A helical minibinder against ribosome-binding factor A

The starting design was a 65-residue minibinder that laid two helices against ribosome-binding factor A from Clostridium botulinum. All structures and outcomes here came from computation, not from experiment.

Target sequence: MAKYRAGRINEEVKKEVSNIIHNDIKDPRLSAMVSVTDVNVTKDLKYAKVYVSIFGNEKAKEESLEALKSSVGFIRKEVGRRVKLRNTPEVIIEVDNSIERGMHIDELLHSIKENESNDN

Starting binder sequence: SIEEEERRARRELLRAMHMFLYLIRELRREGLSREERRRYERQARNYYQEMEELYDFLERLRAAQ

The two are predicted to dock like this:
Amino acid sequence: MAKYRAGRINEEVKKEVSNIIHNDIKDPRLSAMVSVTDVNVTKDLKYAKVYVSIFGNEKAKEESLEALKSSVGFIRKEVGRRVKLRNTPEVIIEVDNSIERGMHIDELLHSIKENESNDN
Amino acid sequence: SIEEEERRARRELLRAMHMFLYLIRELRREGLSREERRRYERQARNYYQEMEELYDFLERLRAAQ
């Protein structure tokens, strides 16, 4: 029974991509803080979708995304070196806008401020 | 050193960011009591504030160099 490695592959690639982004990309445009929130490697190993959340001012976020997208070849090379897969998947950067999808975040921050003002 | 301070601040920012993202995911789940929800909201606010403070600190360090 093939209790596949899909979850382990995703976790292993996620760990290595996070390390590569934080330690090995030297592009000065990468000035925002990047969190790899999820990785989904397709079963045929052709693609690794890497979801990132980016925190910083708007310019830093835009430049950081540009840096990440220009670095996908480097990231793929390092993943191939660090993770033992039959084929090294092409890396696709996807933005996770959880911080900025902001109805829950805005509601959270707004509600907290309103409560603090009332308690004063 | 300044380099050590910058590395520490980046690690702290990343950790705070991970904690914040975890908490907003938890807040979207069904089954939270009102008390649990309030606790998570307070914690999320605190981490978000920490993220802002650490990011501003890192911006100042970069501007000084």
């Amino acid at each position: 029974m093939a209790k596949y490695r899909a979850g382990r592959i995703n976790e292993e690639v996620k760990k290595e991509v996070s390390n590569i982004i934080h330690n090995d990309i030297k592009d000065p445009r990468l000035s925002a803080m990047v969190s790899v929130t999820d990785v989904n490697v397709t079963k045929d190993l052709k693609y690794a979708k890497v979801y990132v959340s980016i925190f910083g001012n708007e310019k830093a976020k835009e430049e950081s995304l540009e840096a990440l997208k220009s670095s996908v070849g480097f990231i793929r090379k390092e993943v191939g070196r660090r993770v033992k897969l039959r084929n090294t998947p092409e890396v696709i950067i996807e933005v996770d806008n959880s911080i900025e999808r902001g109805m829950h975040i805005d509601e959270l921050l707004h509600s907290i401020k309103e409560n603090e003002s009332n308690d004063n | 050193s300044i380099e050590e301070e910058e590395r520490r601040a980046r690690r702290e920012l990343l950790r705070a960011m991970h904690m914040f993202l975890y908490l907003i995911r938890e807040l979207r789940r069904e089954g939270l009591s009102r008390e649990e929800r309030r606790r998570y909201e307070r914690q999320a606010r605190n981490y978000y504030q920490e993220m802002e403070e650490l990011y501003d600190f890192l911006e100042r360090l970069r501007a000084a160099q």

On the binder's first helix, Arg10, Leu13, Leu14 and Met17 gathered around target Met33, while His18 hydrogen-bonded to target Ser35. Binder Phe20 and Leu21 met Ile99 on a target helix. From the second helix, binder Tyr48, Met51 and Tyr55 lay against target Phe55.

1. Ile24Val shortened a first-helix residue that grazed target Ser98 and Ile105. The calculation was indifferent, and the starting design remained the running best. Valine only brushed target His104, so one marginal contact apparently replaced others.

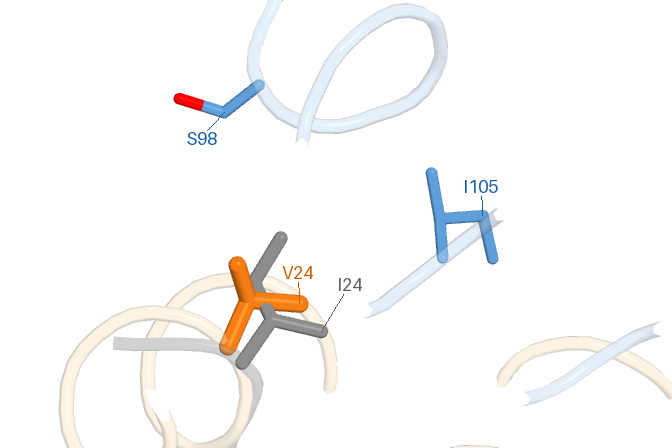
Ile24Val near target Ser98 and Ile105, with the old side chain gray, the new one orange and target residues blue. The close-ups each come from a single predicted structure, whose polar contacts are dashed; only those that persist from model to model count as bonds in the text.

2. Ala44Met lengthened a second-helix residue that scarcely reached target Leu108. The substitution was favored by the calculation and entered the running best. Methionine rested on target Asp106 and the pose shifted, bringing binder Phe20, Ile24 and Arg45 against target Met103, Gly102 and Asp106, respectively. The longer side chain probably helped seat the binder on this helix, although binder Met17 left target Ser53 and Ile54, and Phe20 left target Ile105.

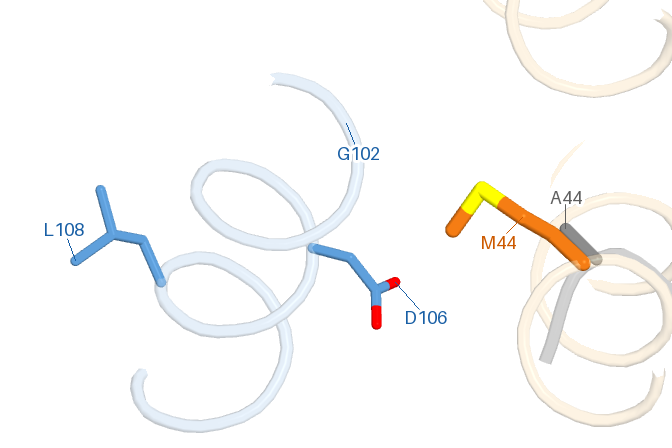
Ala44Met with target Gly102, Asp106 and Leu108.

3. Met17Leu altered a first-helix residue lying on target Met33 and Phe55. The calculation disfavored it. Leucine kept both partners and added target Ser35 and Ile99, but binder Leu14 lost the former, and Leu21 and Tyr48 the latter. A branched side chain may have accommodated its neighbors less well than flexible methionine.

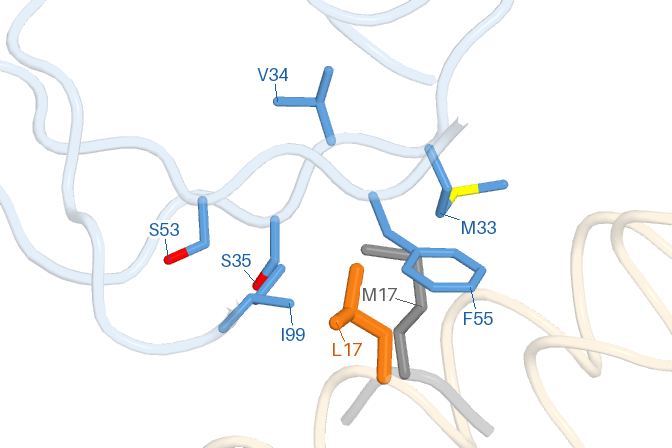
Met17Leu among target Met33, Ser35, Phe55 and Ile99.

4. Met17Leu + Phe20Met + Arg45Lys + Tyr48Leu spanned both helices. Met17 had touched target Met33 and Phe55, both aromatic rings had met target Ile99 and Met103, and Arg45 had formed a salt bridge with target Asp106. This step was strongly disfavored. No reliable pose emerged, so the loss of aromatic packing was only one possible cause.

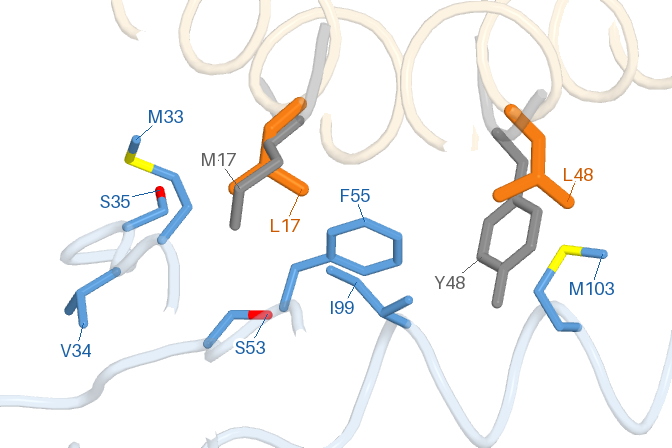
Met17Leu and Tyr48Leu laid onto the earlier pose, near target Met33, Phe55, Ile99 and Met103.

5. Leu14Asn + Phe20Lys + Ile24Glu + Glu52Asp made the first helix more polar. Leu14 had contacted target His22, Met33 and Ser35, Phe20 target Ile99 and Met103, and Ile24 target Gly102, while Glu52 skimmed target Phe55. The calculation disfavored the set heavily. The binder could not be placed with confidence, perhaps because polar and charged groups are costly to bury against hydrophobic surfaces.

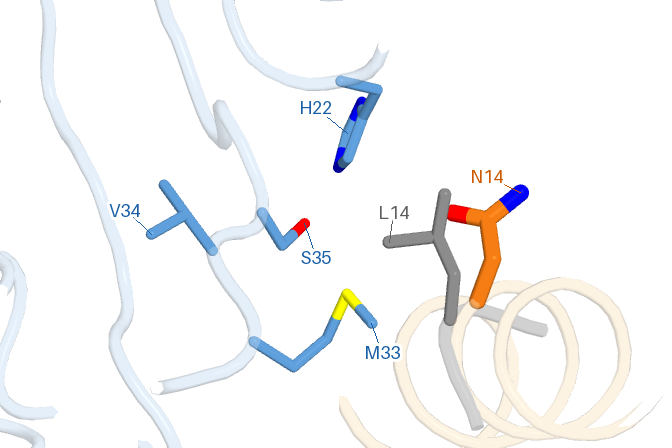
Leu14Asn laid onto the earlier pose, beside target His22, Met33, Val34 and Ser35.

6. Phe20Tyr added a hydroxyl to the ring lying against target Ile99 and Met103. It was neither favored nor disfavored, and was not kept. Tyrosine stayed on target Ile99 and hydrogen-bonded to the backbone there and at Met103, which may only have repaid the cost of stripping water from the hydroxyl.

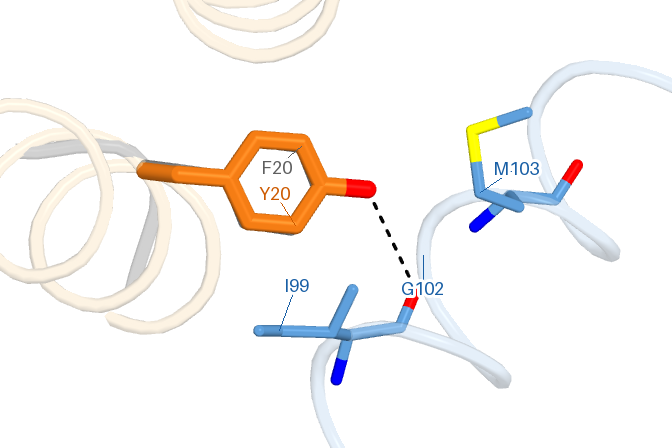
Phe20Tyr with target Ile99, Gly102 and Met103.

7. Arg10Lys + Leu14Glu + Tyr48Gln + Glu59Asp changed two neighbors of target Met33, the ring touching target Phe55, Ile99 and Met103, and a glutamate grazing target Asn57. The combination was disfavored by the calculation. Binder Glu14 hydrogen-bonded to target Ser35, but Lys10 made only faint contact, Gln48 retained just target Met103, and Asp59 had no stable partner. Thinner hydrophobic packing was a plausible cause.

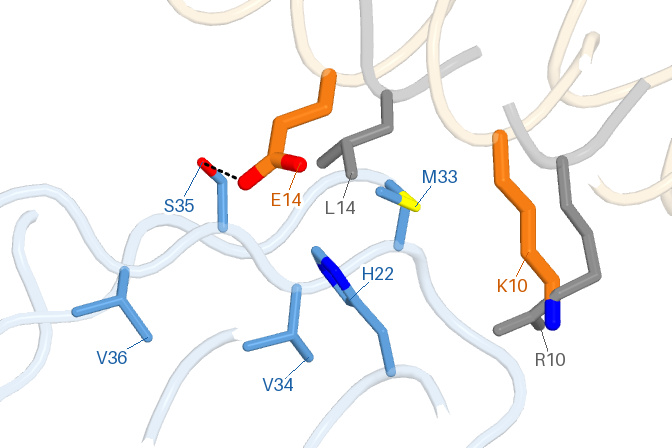
Leu14Glu and Arg10Lys near target His22, Met33 and Ser35.

8. Glu52Gln removed a second-helix charge at the fringe of target Phe55. The calculation showed no preference, so glutamate stayed. Glutamine settled against that ring, while binder Glu41 approached the like-charged target Asp106, and the two effects may have cancelled.

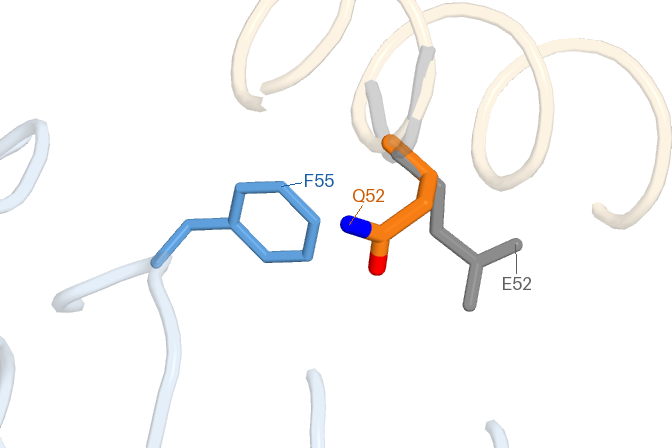
Glu52Gln beside target Phe55.

9. Arg25Lys replaced a first-helix residue that had no lasting contact with the target. The result was essentially unchanged, and the running best stood. Lysine also found no partner, as expected for a conservative swap outside the interface.

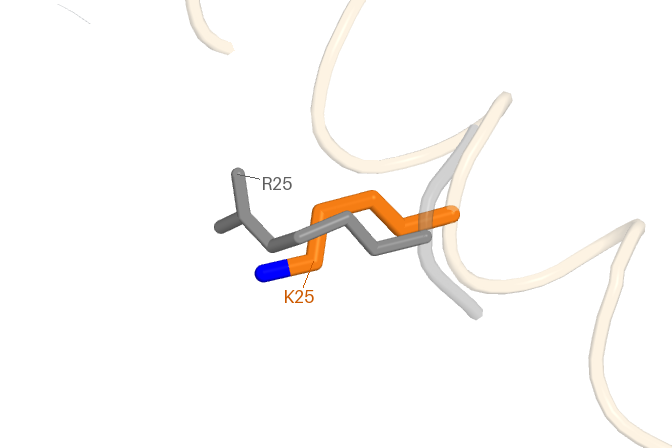
Arg25Lys, with no target residue close enough to draw.

10. Arg10Val put a short, branched side chain where arginine had leaned on target Met33. It was disfavored by a wide margin. Valine still touched that methionine, so the contacts did not explain the result. Arginine's reach, charge or greater helix propensity might have mattered.

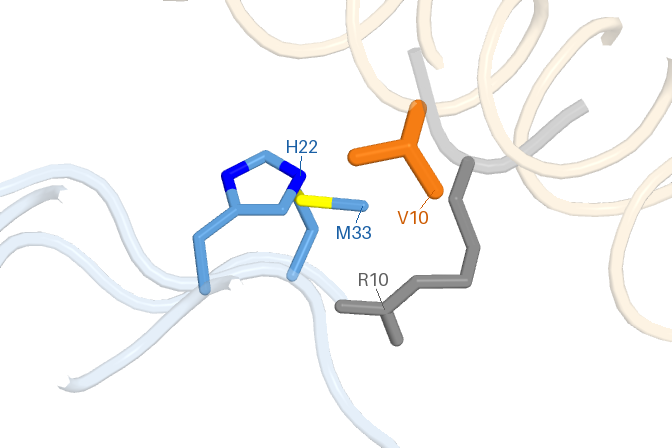
Arg10Val with target His22 and Met33.

11. Ile24His introduced a polar ring where isoleucine had met target Gly102. The calculation rated the two alike, and isoleucine was retained. Histidine kept the same contact, suggesting a position tolerant of different side chains.

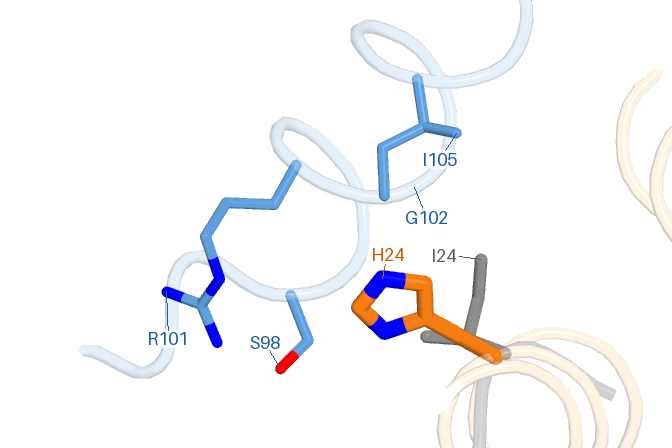
Ile24His near target Ser98, Arg101, Gly102 and Ile105.

12. Leu13Ala + Leu21Phe + Arg45Met + Glu59Arg altered both size and charge. Leu13 had covered target Met33 and Phe55, and Leu21 target Ser53 and Ile99. Arg45 had paired with target Asp106, and Glu59 had brushed target Asn57. The calculation strongly disfavored this variant and gave no trustworthy pose. Methionine could not have kept the salt bridge, but no single substitution could be blamed.

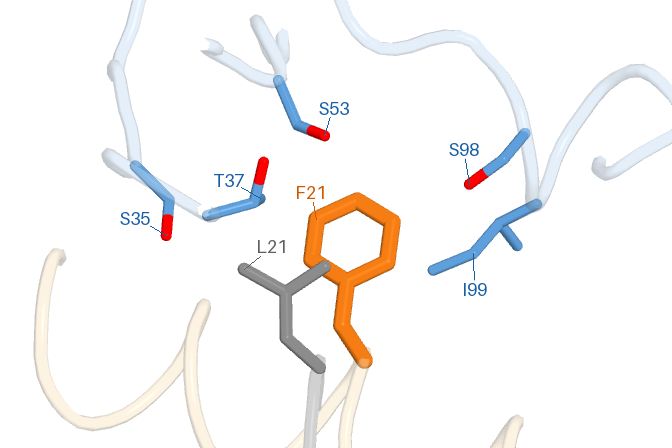
Leu21Phe among target Ser35, Thr37, Ser53, Ser98 and Ile99.

13. Leu13Met + Leu21Met + Tyr48Asp + Tyr55Met replaced those same leucines and both tyrosines flanking target Phe55. Binder Tyr55 had also touched target Gly56 and hydrogen-bonded to target Asn57. The step was sharply disfavored. The methionines all found packing partners, but the Asn57 hydrogen bonds vanished and binder Asp48 hardly reached target Phe55 or Met103. A short carboxylate probably suited that greasy patch poorly.

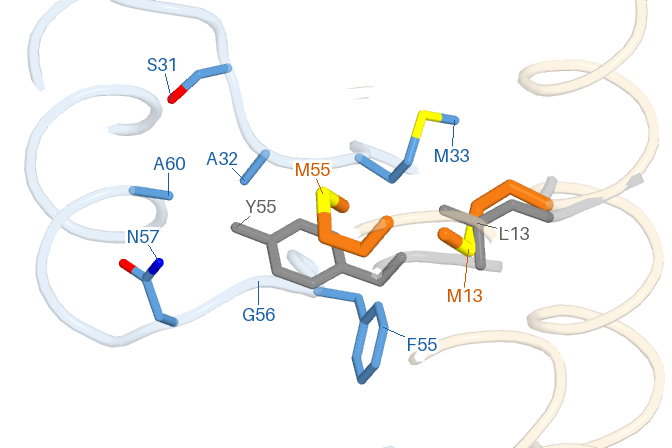
Tyr55Met and Leu13Met near target Ala32, Met33, Phe55 and Asn57.

14. Arg10Lys + Met17Leu + Glu41Ala + Arg45Lys changed two residues on target Met33, a glutamate loosely adjoining target Asp106, Leu109 and Lys113, and the arginine bridging to that aspartate. It was greatly disfavored by the calculation. Binder Lys45 held no steady contact, although a new salt bridge joined binder Arg38 to target Glu116. Losing the original bridge may have compounded the cost seen with Met17Leu alone.

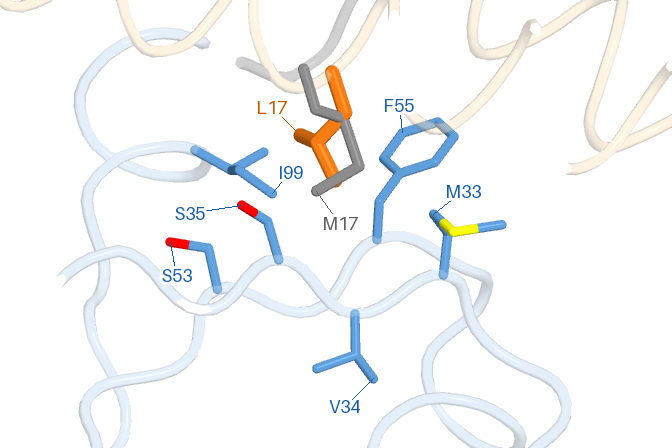
Met17Leu with target Met33, Ser35, Ser53, Phe55 and Ile99.

15. Leu13Ile + Met44Asn + Tyr48Leu + Tyr55Leu exchanged three residues around target Phe55 and the methionine on target Asp106. The calculation disfavored it markedly. Binder Ile13 kept leucine's partners, but Asn44 disengaged, Leu48 touched only target Met103, and Leu55 lacked the hydrogen bonds to target Asn57. The second helix seemed to need side chains with more reach.

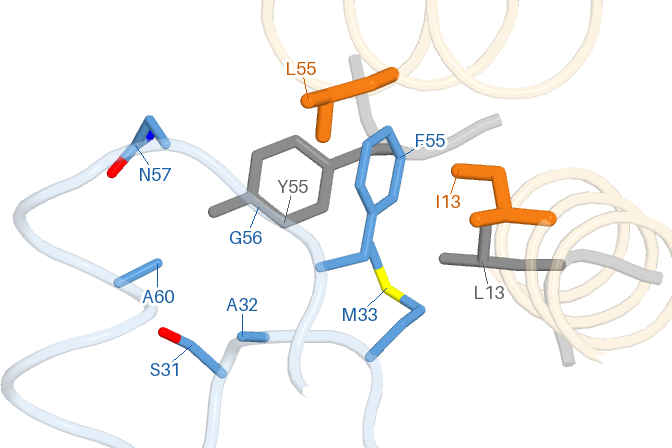
Tyr55Leu and Leu13Ile near target Met33, Phe55, Gly56 and Asn57.

16. Leu14Ala trimmed the side chain nestled against target His22, Met33 and Ser35. This substitution was disfavored. Alanine only skimmed the first two, and binder His18 lost its hydrogen bond to target Ser35, suggesting that leucine's bulk both filled the site and steadied its neighbor.

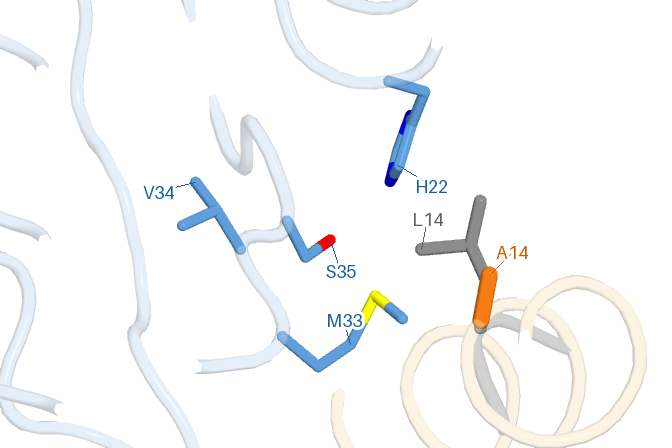
Leu14Ala beside target His22, Met33, Val34 and Ser35.

17. His18Asn + Ile24Val + Arg25Lys + Tyr55Trp involved both helices. His18 had hydrogen-bonded to target Ser35, Ile24 had met target Gly102, Arg25 had no regular partner, and Tyr55 had engaged target Phe55, Gly56 and Asn57. The calculation favored the set, which became the running best. Binder Asn18 and Val24 preserved the old contacts. Trp55 gave up the hydrogen bonds but spread across target Ser31, Ala32, Phe55, Gly56 and Ala60, while binder Met17 gained target Ser53, Ile54 and Ile99. Ile24Val and Arg25Lys had each been neutral earlier, making the broader ring a likely contributor, though it was never separated from His18Asn.

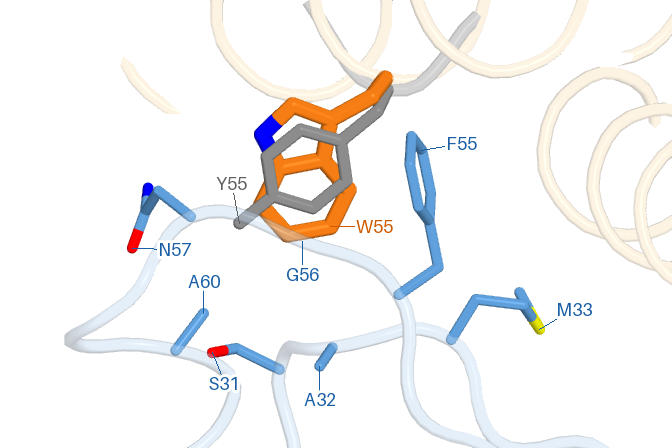
Tyr55Trp among target Ser31, Ala32, Phe55, Gly56, Asn57 and Ala60.

The best design overall carried His18Asn + Ile24Val + Arg25Lys + Ala44Met + Tyr55Trp. It was strongly favored over the start, and its interface was predicted with confidence.

Final binder sequence: SIEEEERRARRELLRAMNMFLYLVKELRREGLSREERRRYERQMRNYYQEMEELWDFLERLRAAQ

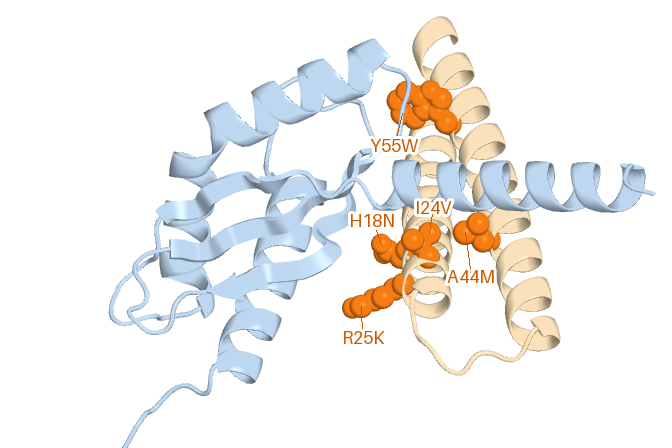
The whole final complex, with the target pale blue, the binder pale orange and side chains that differ from the start as orange spheres.

Against this target, the predictions favored hydrophobic cover over target Met33 and Phe55, supplied by binder Leu13, Leu14, Met17, Tyr48, Met51 and a large aromatic residue at position 55. Single substitutions supported arginine over valine at binder position 10, leucine over alanine at 14, and methionine over leucine at 17. Either histidine or asparagine at 18 could hydrogen-bond to target Ser35.

Along the target helix bearing Ile99, Met103 and Asp106, the predictions favored methionine at binder position 44, accepted phenylalanine or tyrosine at 20, and tolerated variety at 24. They disfavored variants that shrank the hydrophobic face, placed charges within it, or gave up the salt bridge from binder Arg45 to target Asp106, although the evidence on charges and on that bridge came only from combined substitutions.